Interviewer: The target is a bacterial Mut7-C RNAse domain-containing protein: MSKADVHKKKGFIADAMLGRLARWMRFLGYDVLYCRDIDDRELVRTARAEDRILLTRDRELTKRFSVSHLLIRSEDVREQLKEVLSAFPGDRSERRCMQCNTPIRDIRKREVEGLVPEYVYLHNSRFQQCPRCGRIYWEGSHTENISRLLRELGGDLEMD

The starting nanobody, numbered sequentially along its chain, is: QVQLQESGGGLVQPGGSLRLSCAASGLFNDTLAMGWFRQAPGKEREFVAMILFLDDGTDYADSVKGRFTISRDNGKNTVYLQMDSLKPEDTAVYYCAASTEFYSTFYYPEFYDSWGQGTQVTVSS

A model of the two together, with the target as the first chain:
């Protein structure tokens, strides 16, 4: 009996120049490591050791080291996200903390009282929290606009 | 940390225009949003405008809508505030700010983790 139908989601590691991409990928539900102070050898070593796809714009790095990678062509983070969504559309799960890469969880509004500014608390009804660092997330016009944009980018890649 | 340097302030007559610039250096690759705040003597620092780098989404204080425009250069670490139809009430020190975190709103100073030193704008008749 084959167990091959359990589809493993790819993990990623981003080079120092792709910090914005890494954070938005986490927002989308991708598992992405990022450290801005990491050098090329440590970047590649970590990618290999953890079986992660290396995200980089550095073509020479990919020539010097044999590593699973995606070469990011655009300088624009929106286009970079489209490149990732095109190459790895099925490797997302729940939204992750943009700072620490941990899946975020729903939290009841009463449990948020005192943990965010009062104006945030009074004007929002739904909250999520990173269980590792405690960062609180809530919805607003920017999150709605970004969610719409991301659906459009993902929808452009889906078969009808 | 990203380092921010404002420029373009000065003395202008009512109805005039100025263009402020904010150059970012250092750890800019982590920056998700930039904005402008202002502070008049004896008052709290107040929100003016912001731009989110993912979608170029903007927001403005009601007092400046239609008169001020925030923009950024593609590929450069510079954000601008075009200020038209200036009024004496716009006299303040203008601060550039940046955030390495995403919030659903960027209207409040505590959501920004880097600040410039400010540039004076004076609108006098």
């Amino acid at each position: 009996m084959s167990k091959a139908d359990v589809h493993k989601k790819k993990g990623f590691i981003a080079d120092a120049m792709l910090g914005r991409l890494a954070r938005w990928m986490r927002f989308l539900g991708y598992d992405v490591l990022y450290c801005r102070d990491i050098d090329d050898r440590e970047l590649v070593r970590t990618a290999r050791a953890e079986d992660r796809i290396l995200l980089t714009r550095d073509r020479e790095l990919t020539k010097r080291f044999s590593v699973s990678h995606l070469l990011i062509r655009s300088e624009d983070v929106r286009e970079q996200l489209k490149e990732v969504l095109s190459a790895f559309p099925g490797d997302r799960s729940e939204r992750r903390c943009m700072q620490c890469n941990t899946p975020i969880r729903d939290i009841r509004k009463r449990e948020v009282e005192g943990l965010v500014p009062e104006y945030v608390y009074l004007h929002n009804s739904r909250f999520q929290q990173c269980p590792r660092c405690g960062r609180i997330y809530w919805e607003g016009s920017h999150t709605e606009n970004i969610s719409r944009l991301l659906r459009e980018l993902g929808g452009d890649l889906e078969m009808d | 940390q990203v380092q921010l340097q404002e420029s373009g302030g000065g003395l202008v007559q009512p109805g005039g225009s100025l263009r402020l610039s904010c150059a970012a250096s250092g750890l800019f690759n982590d920056t998700l949003a930039m904005g402008w705040f202002r502070q008049a003597p004896g008052k709290e620092r107040e929100f003016v405008a912001m731009i989110l780098f993912l979608d170029d989404g903007t927001d403005y204080a009601d007092s400046v809508k239609g008169r001020f425009t925030i923009s950024r250069d593609n590929g450069k670490n510079t954000v601008y505030l075009q200020m038209d139809s200036l009024k004496p009430e716009d006299t303040a020190v203008y601060y550039c700010a940046a955030s390495t975190e995403f919030y659903s709103t960027f209207y409040y100073p505590e959501f920004y983790d880097s600040w410039g030193q400010g540039t004076q704008v004076t609108v006098s008749s």

Designer: All structures and binding outcomes here are computational predictions, and none has been measured.

Interviewer: The binder's G57, in CDR2, only grazes target H142. Is G57->Q predicted to harm binding?

Designer: No, it is neutral, so glycine stays. Glutamine hydrogen-bonds to target H142 and N145, but backbone bonds to target R23 and R135 disappear elsewhere, perhaps cancelling the benefit.

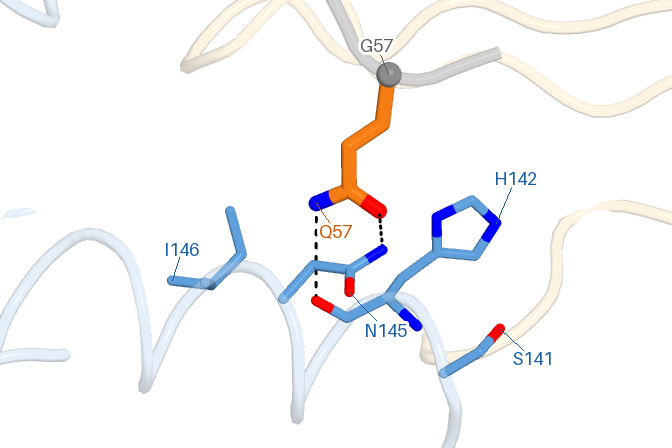
G57->Q beside target H142 and N145, with the old side chain gray, the new one orange and target residues blue. These views use one predicted model apiece and draw its polar contacts as dashes; a bond that most other predictions lack is treated as absent in the text.

Interviewer: Neighbouring D56 has no steady target contact. Would D56->R be a predicted gain or loss?

Designer: A large loss, with no reliable binding pose. Contacts don't explain it, though reversing a charge may be costly against an arginine-rich site.

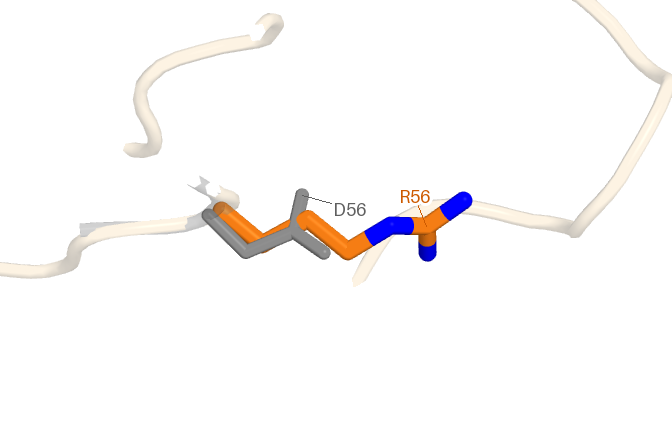
D56->R laid onto the earlier pose, with no target residue close enough to draw.

Interviewer: Binder L54 packs against target W24, L81, I146 and L149, while Y103 in CDR3 rests on target W138. With L54->W + Y103->D, does the modelled hold change?

Designer: Yes, it weakens sharply, and no convincing complex emerges. Tryptophan may crowd the hydrophobic patch, and aspartate gives up an aromatic contact. Either could be responsible.

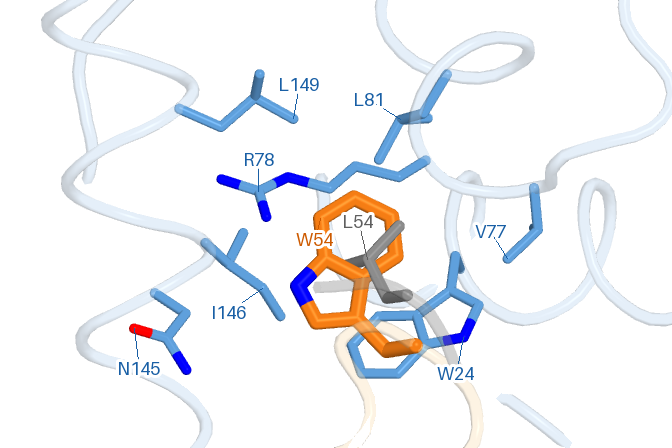
L54->W among target W24, L81, I146 and L149.

Interviewer: In CDR1, D30 forms salt bridges with target R23 and R36 and a hydrogen bond with Y34. Is the D30->Y candidate predicted to be tighter or looser?

Designer: Neither, so aspartate stays. Tyrosine keeps the Y34 bond and packs against target G19, Y34 and R36, apparently making up for the lost salt bridges.

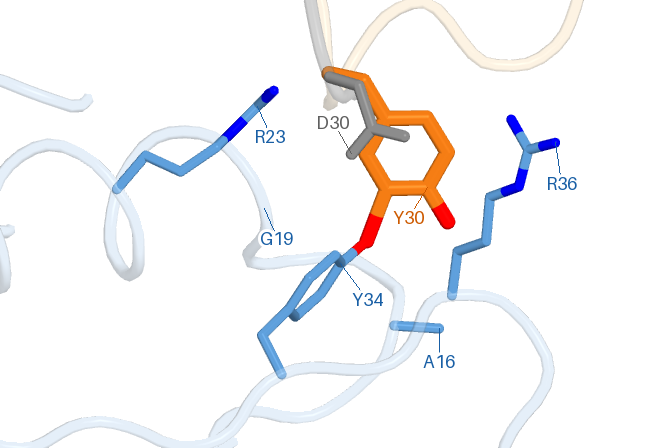
D30->Y near target G19, R23, Y34 and R36.

Interviewer: Binder F28 lies against target R20 and bonds to it through the backbone. Is F28->V expected to be deleterious?

Designer: No, it is about even, and we keep F28. Valine loses the packing but retains the backbone bond, suggesting the ring adds little against R20.

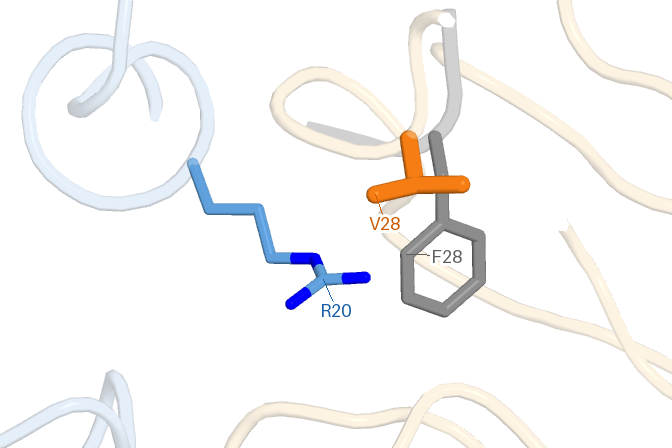
F28->V beside target R20.

Interviewer: Binder N29 brushes target A16, M17, G19, R20 and R23, and F53 in CDR2 packs on R20. Is N29->Q + F53->G a computed gain or loss?

Designer: A loss. Q29 makes a backbone bond with target R20, but G53 merely grazes target V77, and the binder's R72 ends up near R20. Lost packing and charge repulsion are plausible causes, though neither replacement is isolated.

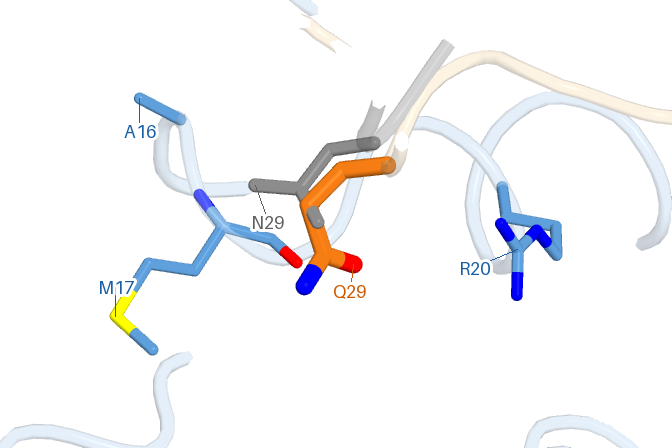
N29->Q near target A16, M17 and R20.

Interviewer: In CDR3, F111 packs against target Y119, V120 and W138. If we swap in F111->K + N29->L, at that lightly touching CDR1 position, does the predicted grip differ?

Designer: Yes, it is far weaker, with no dependable pose. Lysine seems ill suited to that hydrophobic surface, but the leucine may contribute too.

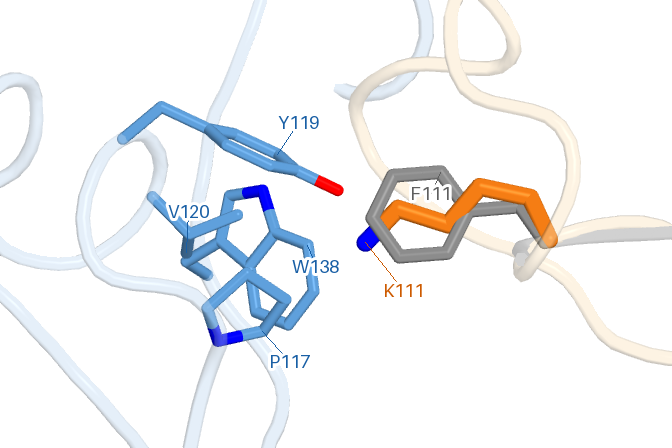
F111->K laid onto the earlier pose, near target P117, Y119, V120 and W138.

Interviewer: Back to binder L54, on the patch around target W24 and L149. Is L54->D alone predicted to be tighter or looser?

Designer: Much looser, and the complex is no longer placed with confidence. Aspartate probably pays to shed its water while offering little hydrophobic packing in return.

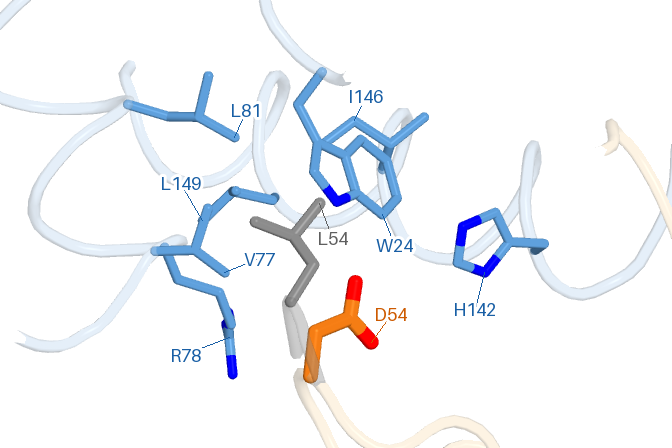
L54->D among target W24, L81, I146 and L149.

Interviewer: In CDR3, F102 packs on target W24, F27, M98, H142 and I146, and E110 hydrogen-bonds to target Y119. Is F102->Y + E110->Q predicted to hurt?

Designer: No, it is a large advantage, and this becomes the best design so far. Y102 keeps most of the hydrophobic contacts, while Q110 moves to target P117. Binder N29 also gains a bond to the backbone of target A16, and binder L32 reaches target M98. The loops may fit better overall, but neither replacement can take sole credit.

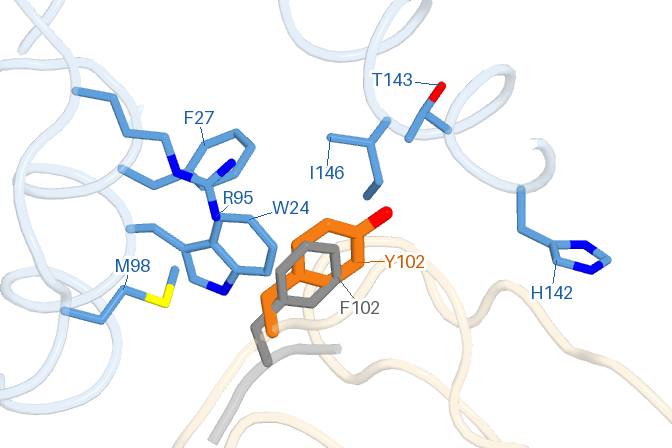
F102->Y among target W24, F27, M98 and I146.

Interviewer: In that design's CDR2, D55 skims target R78, N145, I146 and L149, and D59 has no steady partner. Would D55->E + D59->L be a modelled gain or loss?

Designer: A heavy loss, leaving no trustworthy pose. Such faint contacts don't explain it, though the aspartates might support the loop's shape or charge.

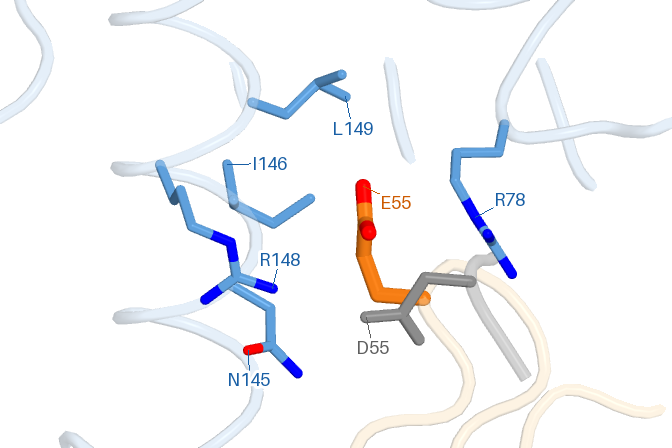
D55->E near target R78, N145, I146 and L149.

Interviewer: Binder F53 leans on target R20. T100, in CDR3, packs on target R23 and makes backbone bonds to R23 and Q99. Does F53->I + T100->H alter the expected hold?

Designer: Yes, it loses a great deal. I53 still meets R20, but H100 retains only the R23 backbone bond, and binder N29 and D30 lose contacts. Histidine may disturb the fit around R23, or isoleucine may substitute poorly for the ring.

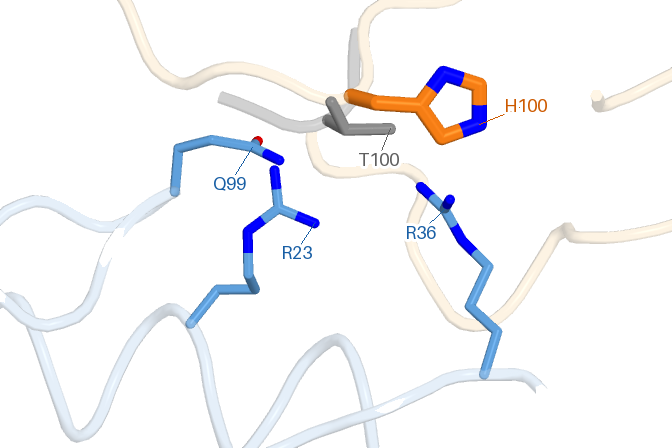
T100->H near target R23, R36 and Q99.

Interviewer: Binder D55 has only those faint contacts, while Y103 now hydrogen-bonds to target R135 and packs on W138. Is D55->S + Y103->D computed to be tighter or looser?

Designer: Far looser, without a credible pose. Both candidates containing Y103->D fare badly, which suggests the ring matters, but each carries a second replacement.

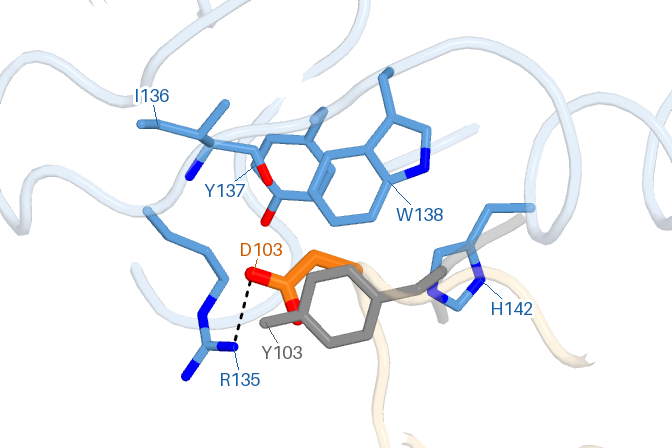
Y103->D near target R135, Y137 and W138.

Interviewer: Next door, binder S104 hydrogen-bonds to target W138 and the backbone of G140. Is S104->G predicted to be deleterious?

Designer: No, it is advantageous and joins the best design so far. Glycine itself hardly touches the target, but binder Y103 gains a backbone bond with target W138 and packing on R135, and binder Y102 gains a backbone bond to target R95. Glycine probably lets its neighbours settle closer.

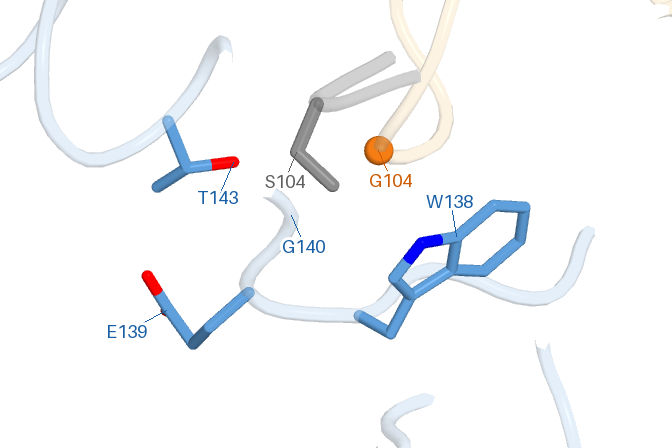
S104->G beside target W138, E139, G140 and T143.

Interviewer: In CDR1, T31 bonds to target R20 through its backbone. Is T31->V an expected gain or loss?

Designer: Neither one, so threonine remains. Similarly shaped valine keeps that bond, suggesting the hydroxyl is dispensable.

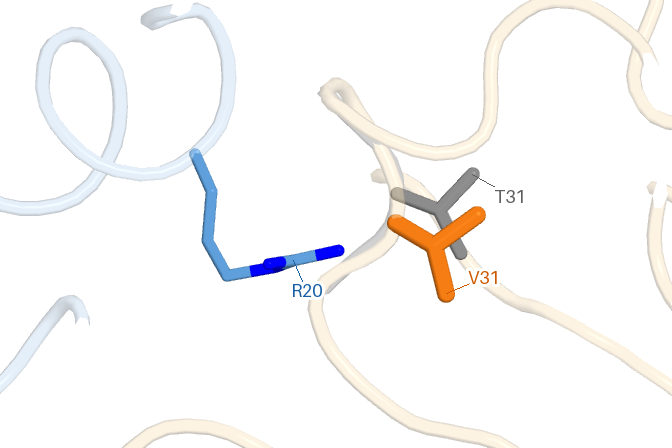
T31->V beside target R20.

Interviewer: Binder F28 now has just its backbone bond to target R20. With F28->Y, does the modelled grip change?

Designer: Yes, it holds on better, and we carry the tyrosine forward. Y28 packs against target R36 instead. An aromatic ring suits arginine's flat charged group, and the hydroxyl may favor this placement.

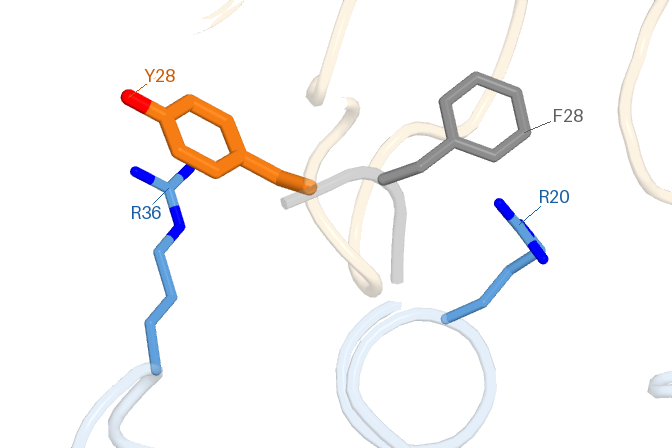
F28->Y with target R20 and R36.

Interviewer: Binder G104 sits lightly against target W138, G140, S141 and E144. Is G104->S predicted to be tighter or looser than the best design so far?

Designer: Much looser, so glycine stays. Serine hydrogen-bonds to target W138, but binder E101 loses its packing on target M98 and Y137, and binder Y103 loses its bond to target R135. Again, the neighbours' fit seems to outweigh serine's own bonds.

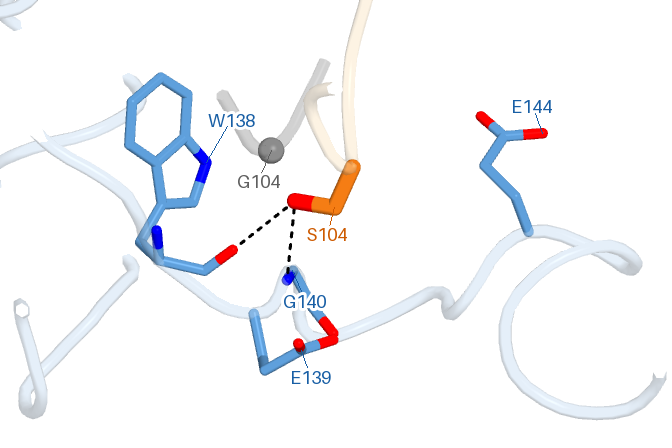
G104->S beside target W138, E139, G140 and E144.

Interviewer: Binder F53 still packs against target R20. Is F53->M alone expected to harm binding?

Designer: Yes, it is deleterious. Methionine also reaches R20, but binder L32 loses its contact there, and binder E101 loses its salt bridge with target R23. A rigid ring may organize this region better, consistent with the paired glycine and isoleucine results.

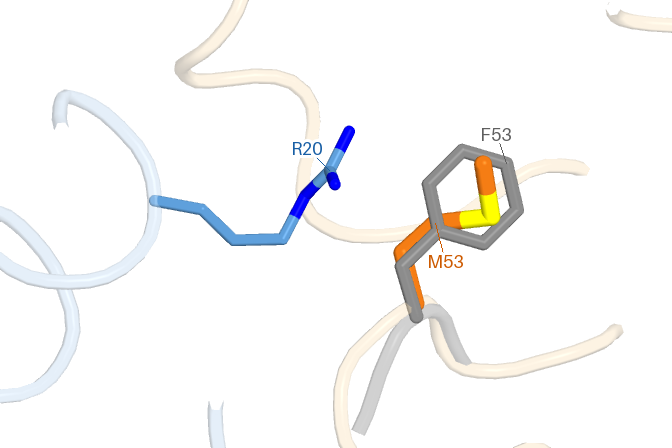
F53->M beside target R20.

Interviewer: Which design comes out best overall?

Designer: The one with F28->Y + F102->Y + S104->G + E110->Q, predicted to bind far better than the start, with a confidently modelled interface: QVQLQESGGGLVQPGGSLRLSCAASGLYNDTLAMGWFRQAPGKEREFVAMILFLDDGTDYADSVKGRFTISRDNGKNTVYLQMDSLKPEDTAVYYCAASTEYYGTFYYPQFYDSWGQGTQVTVSS

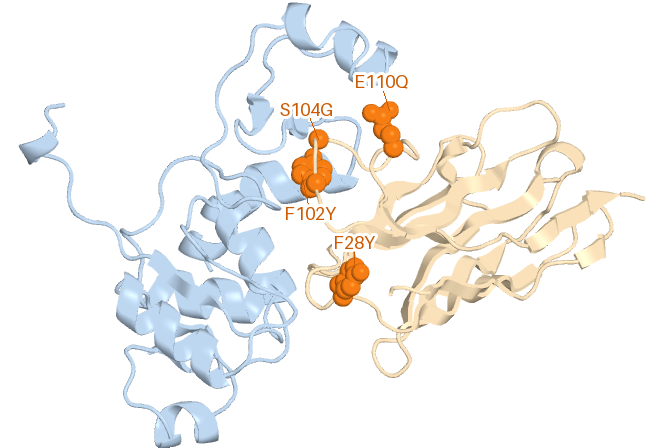
The final complex, with the target pale blue, the binder pale orange and side chains that differ from the start as orange spheres.

Interviewer: What does this target want from a binder?

Designer: The predictions favor aromatic and acidic partners for its arginines: binder F53 on target R20, Y28 on R36, D30 pairing with R23 and R36, and E101 with R23 and R135. There is some latitude, since tyrosine is tolerated at binder position 30 and valine at 31.

They also favor hydrophobic cover, with binder L32, L52 and L54 around target W24, Y102 against target F27, and Y103 and F111 on target W138. Tyrosine at binder position 102 and glutamine at 110 are supported only as a pair. Glycine at 104 is preferred, apparently because it lets CDR3 fit closely.

Avoid aspartate at binder position 54, arginine at 56, methionine at 53 and serine at 104. On weaker evidence from paired replacements, avoid charges at 103 and 111, and be cautious with T100, D55 and D59. Extra hydrogen bonds do not guarantee better predicted binding, so weigh each against what its neighbours lose.